User: The target is a DUF1257 domain-containing protein from an unclassified Spirulina.

Target sequence: MSHFSTLRTKITDVETLKSSLQALGITTKTNADVRGYHGQQVRADLVAVLDGDYDLGWSANSDGTYDLIADLWGVAKKHNQTELINSINQKYAVNKTLAEVQQRGLNNANVKLVVQ

Starting antibody Fv, numbered sequentially along each chain: VH: QVQLTESGPGLVAPSQSLSITCTVSGFLVIFFEFHWVRQPPGKGLEWLVVIFMNGFKQYNSALKSRLSISKDNSKSQVFLKMNSLQTDDTAMYYCARASTHDYWGQGTTLTVSS VL: DIELTQSPATLSVTPGDSVSLSCRASQSVGHRQHWYQQKSHESPRLLIKYGDYLASGIPSRFSGSGSGTDFTLSINSVETEDFGMYFCQQDDGDTTTFGGGTKLEIK

Predicted complex (target, then binder):
């Protein structure tokens, strides 16, 4: 029985997501398989390699957003998946805001981020 | 820099309880499971207990009735309690990170003696 | 419960020798087997994970092989800093056991 779920996210910038995972100390792989139940695997554009036997993956949609792909039942066996996913999304949101300020050439602008 | 540091009472009388603390730094506690492992003098390693990222626990079945484990994510600490100590509980006590035990603390010695 | 038997209990060698240490599980553990080094008065250090993956920072003279019930740690050209205890470990996804250890000592 496959336990892989696909969940839409608001993530649009996979490079910012990758750097956010790395800043949290999470090992990443690109164009790699997500580990699932009974050794099942699903290919994703970016993979977070978690402690335990199950990973998180993200893959692009045609509209430029990324789906989260994971065996969430397997992840939940040892992880608090809400805490895990919220920590990743929070780091991404902070880093994405900082990247957008930089890209728009807001030189010398002071940007205060509460979530930092 | 990943660090784990155990602290405990050192010397305890028989029948009393052990409480030891593993304090960690250099990583977020929420992403890793934590294990306690002990080593009697001149002997091998004996696994005691794990606490998973979600707070679920598994125990060495022979010691389960005497062990408890907990953690405080905000303080970056993992706690071991062991009841009804006997002299053969004398050992070095280690905490270790992850399922692969990729980092270990320096250990803390417990001596159980009258 | 899964038992791990390490052999030999002691290996006496000279620096430059190549050696193999054995770990045998009482039932299959797949690839869920790890190797640790422990030098005198030190904590254990991870050498090999999942049977054959070299841990970060470990010299390439160390290697692991095997799956299922039979696992081997190999040290190619033993150096003086390699003397000490070697432990195998398995995790069945829930609980953990260690082998009794192999002592590597200077001849």
């Amino acid at each position: 029985m496959s336990h892989f779920s696909t969940l839409r996210t608001k993530i649009t910038d996979v490079e910012t997501l990758k750097s956010s995972l790395q800043a949290l100390g999470i090992t990443t792989k690109t164009n790699a398989d997500v580990r699932g139940y009974h050794g099942q695997q699903v290919r994703a554009d970016l993979v977070a390699v978690l402690d335990g036997d199950y990973d998180l993956g993200w893959s692009a949609n045609s509209d430029g957003t990324y789906d989260l792909i994971a065996d969430l039942w397997g992840v939940a066996k040892k992880h608090n998946q809400t805490e895990l996913i919220n920590s990743i999304n929070q780091k991404y949101a902070v880093n994405k805001t900082l990247a957008e300020v930089q890209q728009r050439g807001l030189n010398n602008a002071n940007v205060k981020l509460v979530v930092q | 820099q990943v660090q784990l540091t155990e602290s405990g009472p050192g010397l305890v009388a028989p029948s009393q309880s052990l409480s030891i603390t593993c304090t960690v730094s250099g990583f977020l506690v929420i992403f890793f499971e934590f294990h306690w492992v002990r080593q009697p003098p001149g002997k091998g390693l004996e696994w005691l207990v794990v606490i998973f990222m979600n707070g679920f626990k598994q125990y060495n079945s022979a010691l389960k009735s005497r062990l408890s484990i907990s953690k405080d994510n905000s303080k970056s600490q993992v706690f071991l309690k062991m009841n009804s100590l006997q002299t053969d509980d004398t050992a070095m006590y280690y905490c270790a990170r992850a399922s692969t035990h990729d980092y270990w603390g320096q250990g803390t010695t417990l001596t159980v003696s009258s | 419960d899964i038992e791990l038997t390490q052999s030999p209990a002691t290996l006496s060698v000279t620096p430059g020798d190549s050696v193999s240490l054995s770990c045998r599980a009482s039932q299959s553990v797949g690839h869920r087997q790890h190797w640790y080094q422990q030098k005198s008065h030190e904590s254990p250090r991870l050498l090999i994970k999942y049977g054959d993956y070299l841990a970060s920072g470990i010299p390439s003279r160390f290697s692991g092989s095997g799956s299922g019930t039979d696992f081997t740690l190999s040290i190619n050209s033993v150096e003086t800093e390699d003397f000490g205890m070697y432990f195998c470990q398995q995790d069945d996804g829930d609980t953990t056991t260690f082998g009794g250890g192999t002592k590597l000592e200077i001849k």

All structures and binding effects here are computed estimates that would need confirming by experiment.

In the first step, do heavy-chain F32Y and N54F together make the association with the target less stable?

Model: Heavy-chain F32, in CDR-H1, rests against target D51. N54, in CDR-H2, hydrogen-bonds to the backbone of target A76, K77 and K78 and lies against K78, H79 and N80. Yes, the predicted association becomes far less stable, and the starting design remains the running best. The variant cannot be placed reliably on the target. Phenylalanine cannot make asparagine's side-chain hydrogen bonds, a plausible cause, but either substitution could be responsible.

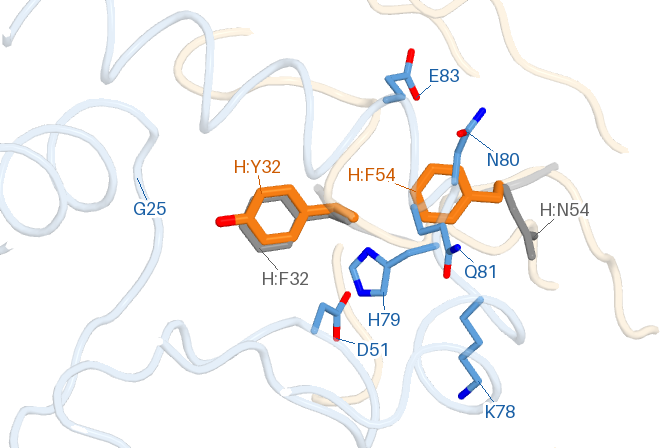
Heavy-chain F32Y and N54F are overlaid on the earlier pose, with old side chains gray, new ones orange, and target residues including D51, K78, H79 and N80 blue. Only one of the repeated predictions is pictured each time, with dashes for its possible hydrogen bonds; some don't hold up in repeat predictions, and the text doesn't count them.

User: Does heavy-chain F31A impair binding?

Model: F31, in CDR-H1, sits on a hydrophobic patch formed by target L24, I26 and L84. No, predicted binding improves, and this becomes the running best. A31 touches only I26, but heavy-chain L28 now meets target L24 and S87 and forms a backbone-to-backbone hydrogen bond with L24. Removing the ring probably lets the loop settle, outweighing losses that include the salt bridge from heavy-chain E33 to target K78.

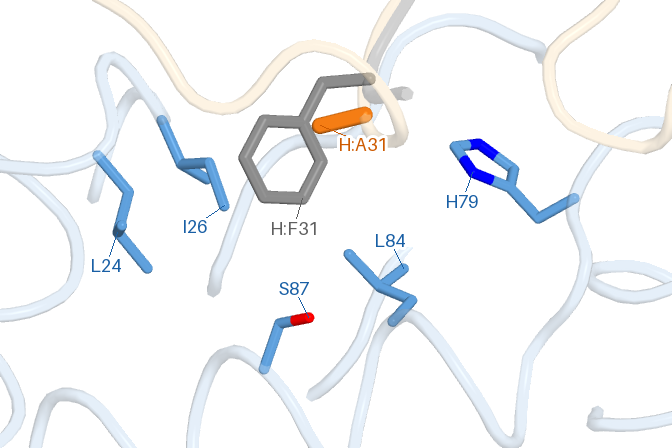
Heavy-chain F31A is shown with target L24, I26, L84 and S87.

User: What do heavy-chain E33Y and M53S do to the interaction?

Model: E33 hydrogen-bonds through its backbone to target D51, but also brings two negative charges together. M53 touches target D51, K78 and H79 and shares a backbone hydrogen bond with K78. The pair tightens the modelled interaction, and both substitutions join the running best.

Both backbone bonds survive. Y33 adds a hydrogen bond to the backbone of target D51 and lies against D51, G52, K78 and H79. S53 hydrogen-bonds to target H79, and light-chain D94 gains a salt bridge with target K78. Replacing repulsion with aromatic packing likely helps, though this step cannot divide the credit.

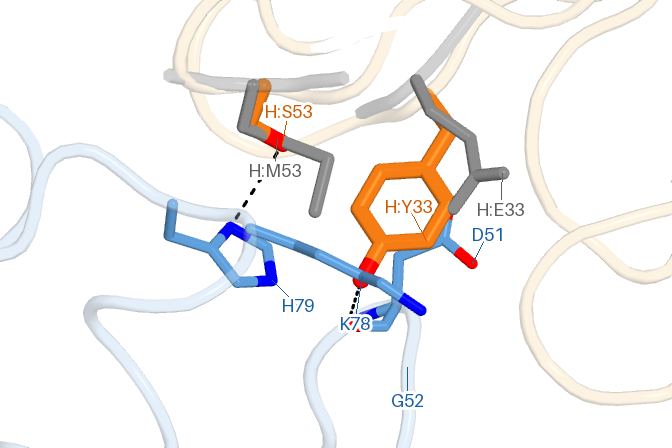
Heavy-chain E33Y and M53S are shown with target D51, G52, K78 and H79.

User: Do heavy-chain Y33D and F52Y make the association less stable?

Model: Y33 spans target D51, G52, K78 and H79, while F52 leans on K78. Yes, computed stability falls sharply, so the running best stands. No dependable pose emerges to explain it. Aspartate would remove the ring and return a negative charge near target D51, but F52Y may also contribute.

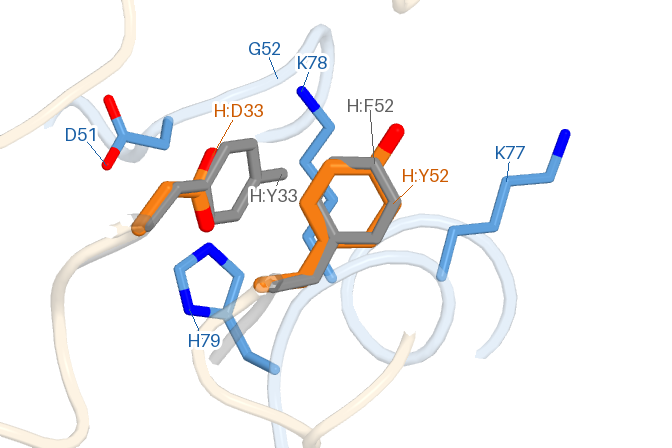
Heavy-chain Y33D and F52Y appear beside target D51, G52, K77, K78 and H79.

User: Does heavy-chain Y33F impair binding?

Model: Besides its ring contacts, Y33 has a side-chain hydrogen bond to the backbone of target D51. No, predicted binding is left intact, and the running best keeps tyrosine. F33 loses that bond but covers the same four target residues, suggesting that the ring matters more than the hydroxyl.

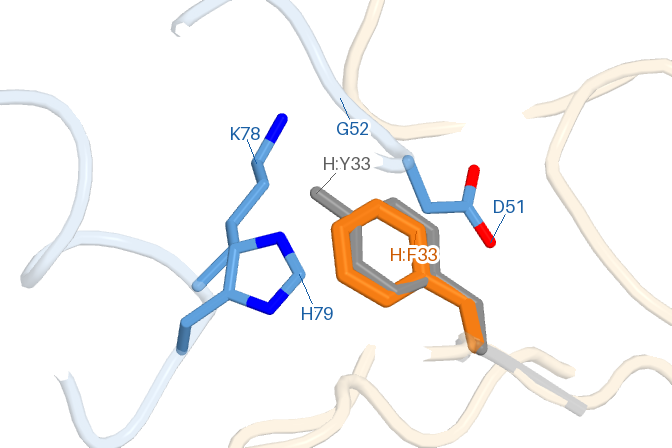
Heavy-chain Y33F is shown with target D51, G52, K78 and H79.

User: Say what heavy-chain A31I does to the interaction.

Model: A31 contacts only target I26. The substitution loosens the predicted interaction, so alanine stays. I31 also reaches target L84, but heavy-chain L28 loses contact with target S87, and heavy-chain Y33 with target H79. The branched side chain seems to gain its contact by nudging its neighbours out of place.

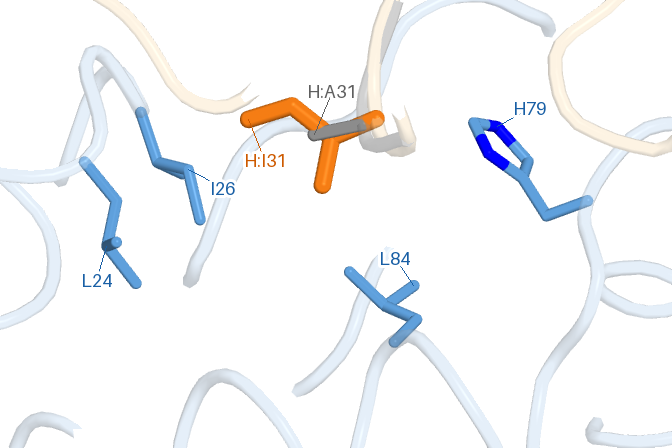
Heavy-chain A31I appears with target L24, I26, H79 and L84.

User: Does light-chain R32K make the association less stable?

Model: R32, in CDR-L1, forms a salt bridge with target D53. No, modelled stability is about the same, and the running best is unchanged. Lysine makes the same bridge, so either positive side chain appears to serve.

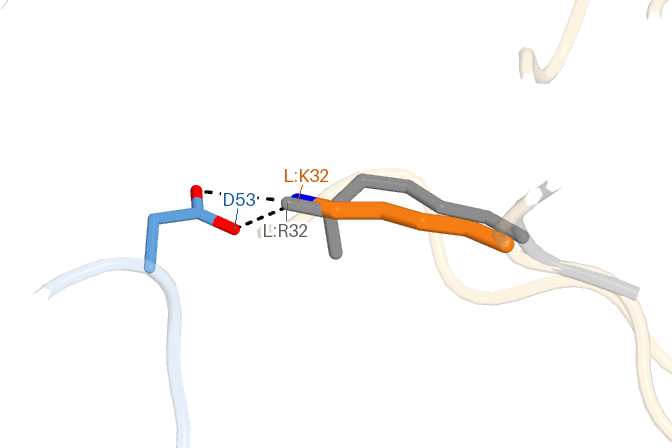
Light-chain R32K is shown beside target D53.

User: Does heavy-chain S53A impair binding?

Model: S53 touches and hydrogen-bonds to target H79, and its backbone pairs with that of target K78. No, binding is expected to hold, and serine stays. Alanine keeps the backbone bond and the packing against H79, so the hydroxyl's hydrogen bond seems to add little.

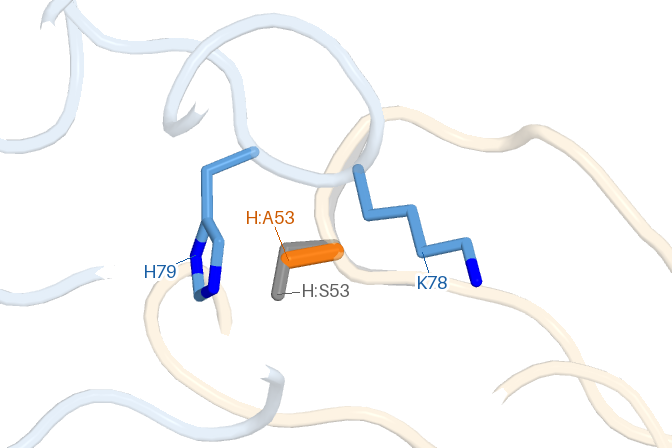
Heavy-chain S53A is shown with target K78 and H79.

User: What does heavy-chain F56T do to the interaction?

Model: F56, in CDR-H2, only grazes target K77. Nothing notable is predicted, and the running best keeps F56. Threonine is just as marginal a neighbour of K77, which suggests that this position lies at the rim of the interface.

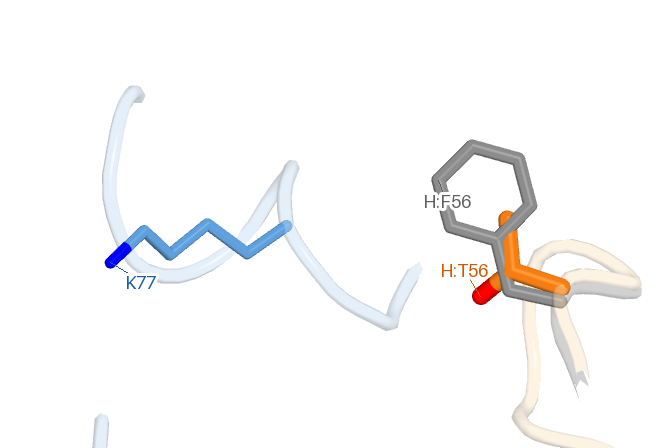
Heavy-chain F56T appears beside target K77.

User: Does heavy-chain L28Y make the association less stable?

Model: L28 nestles against target L24 and S87, with a backbone hydrogen bond to L24. Yes, the computed association becomes less stable, so leucine is retained. Y28 preserves both interactions with L24 but loses S87. The longer, flat ring probably fits this helical surface less well than leucine does.

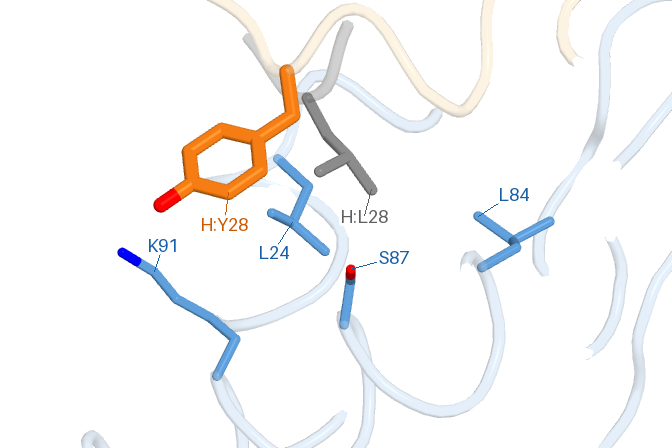
Heavy-chain L28Y is shown with target L24, L84, S87 and K91.

User: Does light-chain R32H impair binding?

Model: R32 pairs its charge with target D53. No, predicted binding is about the same, and the running best keeps arginine. Histidine hardly reaches D53, and the hydrogen bond from the light-chain G93 backbone to target K78 also disappears. Neither interaction appears essential, perhaps because water competes well for such polar groups.

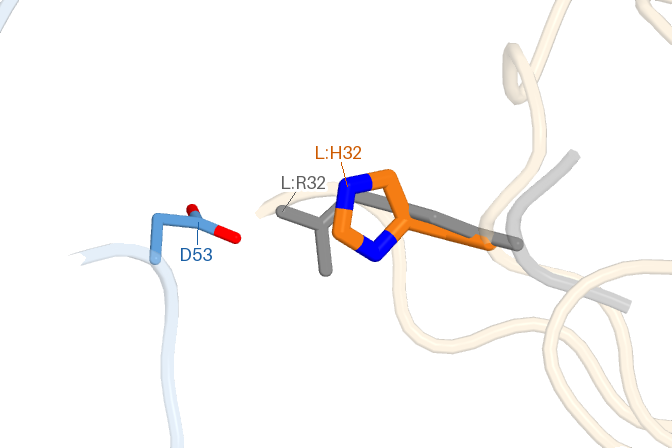
Light-chain R32H appears with target D53.

User: Say what heavy-chain F52Q does to the interaction.

Model: F52 lies against target K78. The modelled interaction loosens, and the substitution is dropped. Glutamine still touches K78, but heavy-chain Y33 loses its hydrogen bond to the target D51 backbone and its contacts with G52 and H79. The phenylalanine ring may therefore help hold Y33 in position as well as covering the lysine.

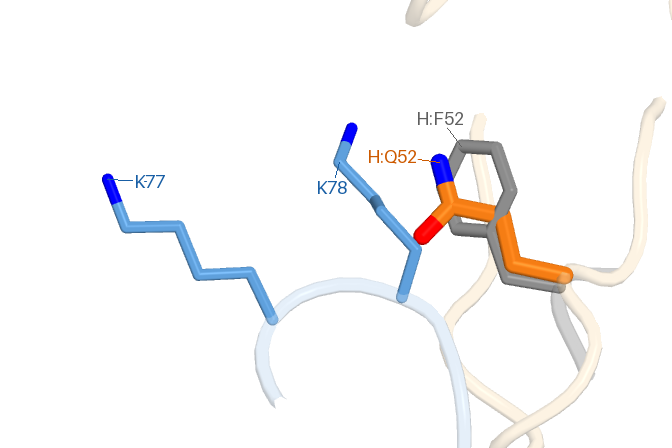
Heavy-chain F52Q is shown with target K77 and K78.

User: Do heavy-chain F27L and light-chain R32L make the association less stable?

Model: Heavy-chain F27 just brushes target L24 and G25, while light-chain R32 bridges to target D53. Yes, predicted stability drops, and neither substitution is kept. Heavy-chain L27 settles on target G25, and light-chain L32 finds no lasting contact. Heavy-chain F32 gains contact with target I26. At target D51, heavy-chain R97 gains a salt bridge while heavy-chain S99 loses its backbone hydrogen bond. These mixed changes give no clear explanation, especially as R32H gives up the D53 bridge without evident cost.

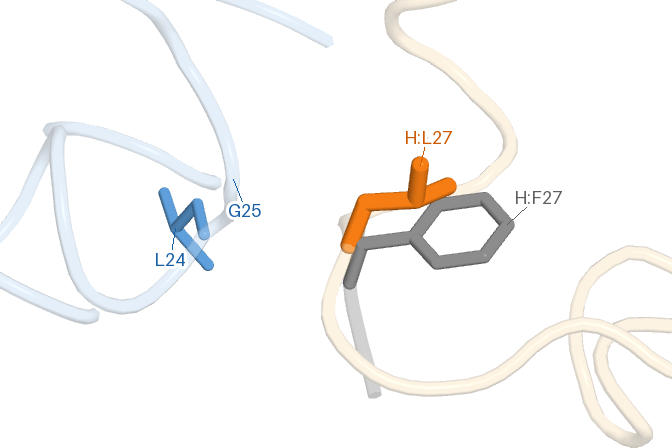
Heavy-chain F27L is shown with target L24 and G25.

User: Does heavy-chain Y33N impair binding?

Model: Y33 covers target D51, G52, K78 and H79. Yes, computed binding is impaired, so tyrosine stays. N33 hydrogen-bonds to D51 and touches it, but misses the other three. Heavy-chain S53 also loses its bond to target H79, and light-chain R32 comes near the like-charged target R35. Since phenylalanine is tolerated here, lost ring packing is the likely cause.

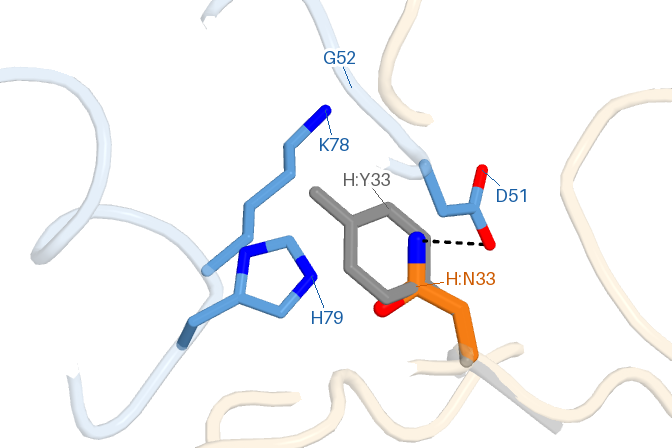
Heavy-chain Y33N appears with target D51, G52, K78 and H79.

User: What do heavy-chain A31H and F52W do to the interaction?

Model: A31 touches target I26, and F52 touches target K78. The pair greatly loosens the predicted interaction, and the running best stands. H31 contacts target L84 and S87, hydrogen-bonding to the latter, while W52 remains on K78. Heavy-chain Y33 gains a bond to target H79, but light-chain R32 approaches target R35, and heavy-chain L28 loses its whole hold on target L24 and S87. Histidine may displace L28, although tryptophan's share cannot be separated.

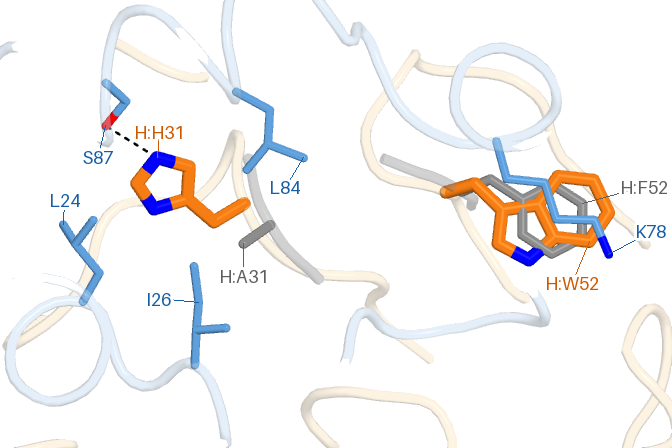
Heavy-chain A31H and F52W are shown with target L24, I26, K78, L84 and S87.

User: Does heavy-chain A31Q make the association less stable?

Model: A31 rests on target I26. Yes, the modelled association becomes far less stable, and alanine is kept. Q31 extends among target I26, L50 and L84, while heavy-chain F32 loses contact with target G25. Pushing a larger, polar side chain into hydrophobic surroundings probably costs both fit and the amide's hydrogen bonds to water.

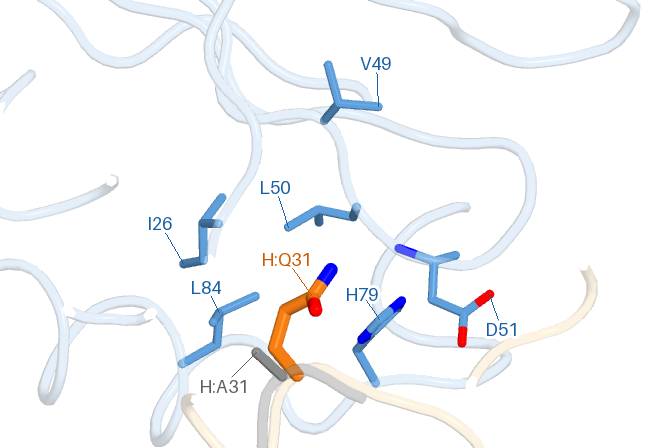
Heavy-chain A31Q appears with target residues including I26, L50 and L84.

User: Which design is best overall?

Model: It is the one carrying heavy-chain F31A, E33Y and M53S, predicted to bind far better than the start, with a confidently modelled interface.

Its sequence: VH: QVQLTESGPGLVAPSQSLSITCTVSGFLVIAFYFHWVRQPPGKGLEWLVVIFSNGFKQYNSALKSRLSISKDNSKSQVFLKMNSLQTDDTAMYYCARASTHDYWGQGTTLTVSS VL: DIELTQSPATLSVTPGDSVSLSCRASQSVGHRQHWYQQKSHESPRLLIKYGDYLASGIPSRFSGSGSGTDFTLSINSVETEDFGMYFCQQDDGDTTTFGGGTKLEIK

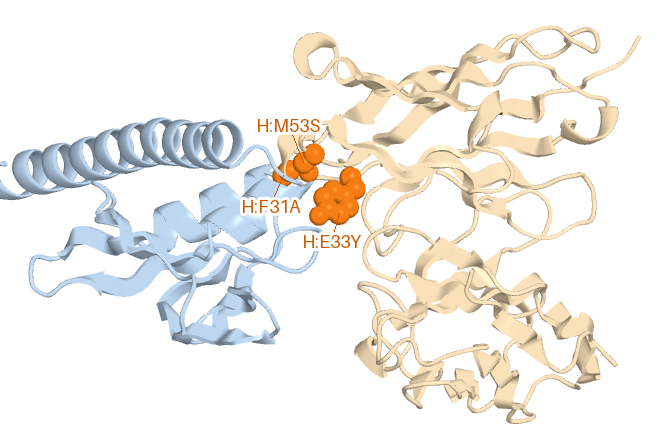
The whole final complex shows the target in pale blue, the binder in pale orange, and side chains that differ from the start as orange spheres.

User: What does this target want from a binder?

Model: The predictions favor an interface carried mainly by CDR-H1 and CDR-H2. On the heavy chain, they favor tyrosine or phenylalanine at 33 to span target D51, G52, K78 and H79, and phenylalanine at 52 against K78. Alanine suits 31, apparently leaving room for leucine at 28 to meet target L24 and S87. Serine or alanine serves at 53. Heavy-chain N54 bonds to the target backbone from A76 to K78, and heavy-chain S99 to target D51. Both look worth preserving, though neither is substituted alone. Heavy-chain 56 accepts threonine, and light-chain 32 accepts lysine or histidine.

On the heavy chain, the predictions disfavor larger side chains at 31, tyrosine at 28, smaller polar replacements for the rings at 33 and 52, and probably negative charge beside target D51. They favor side chains that let their neighbours stay seated over those that merely reach more of the target.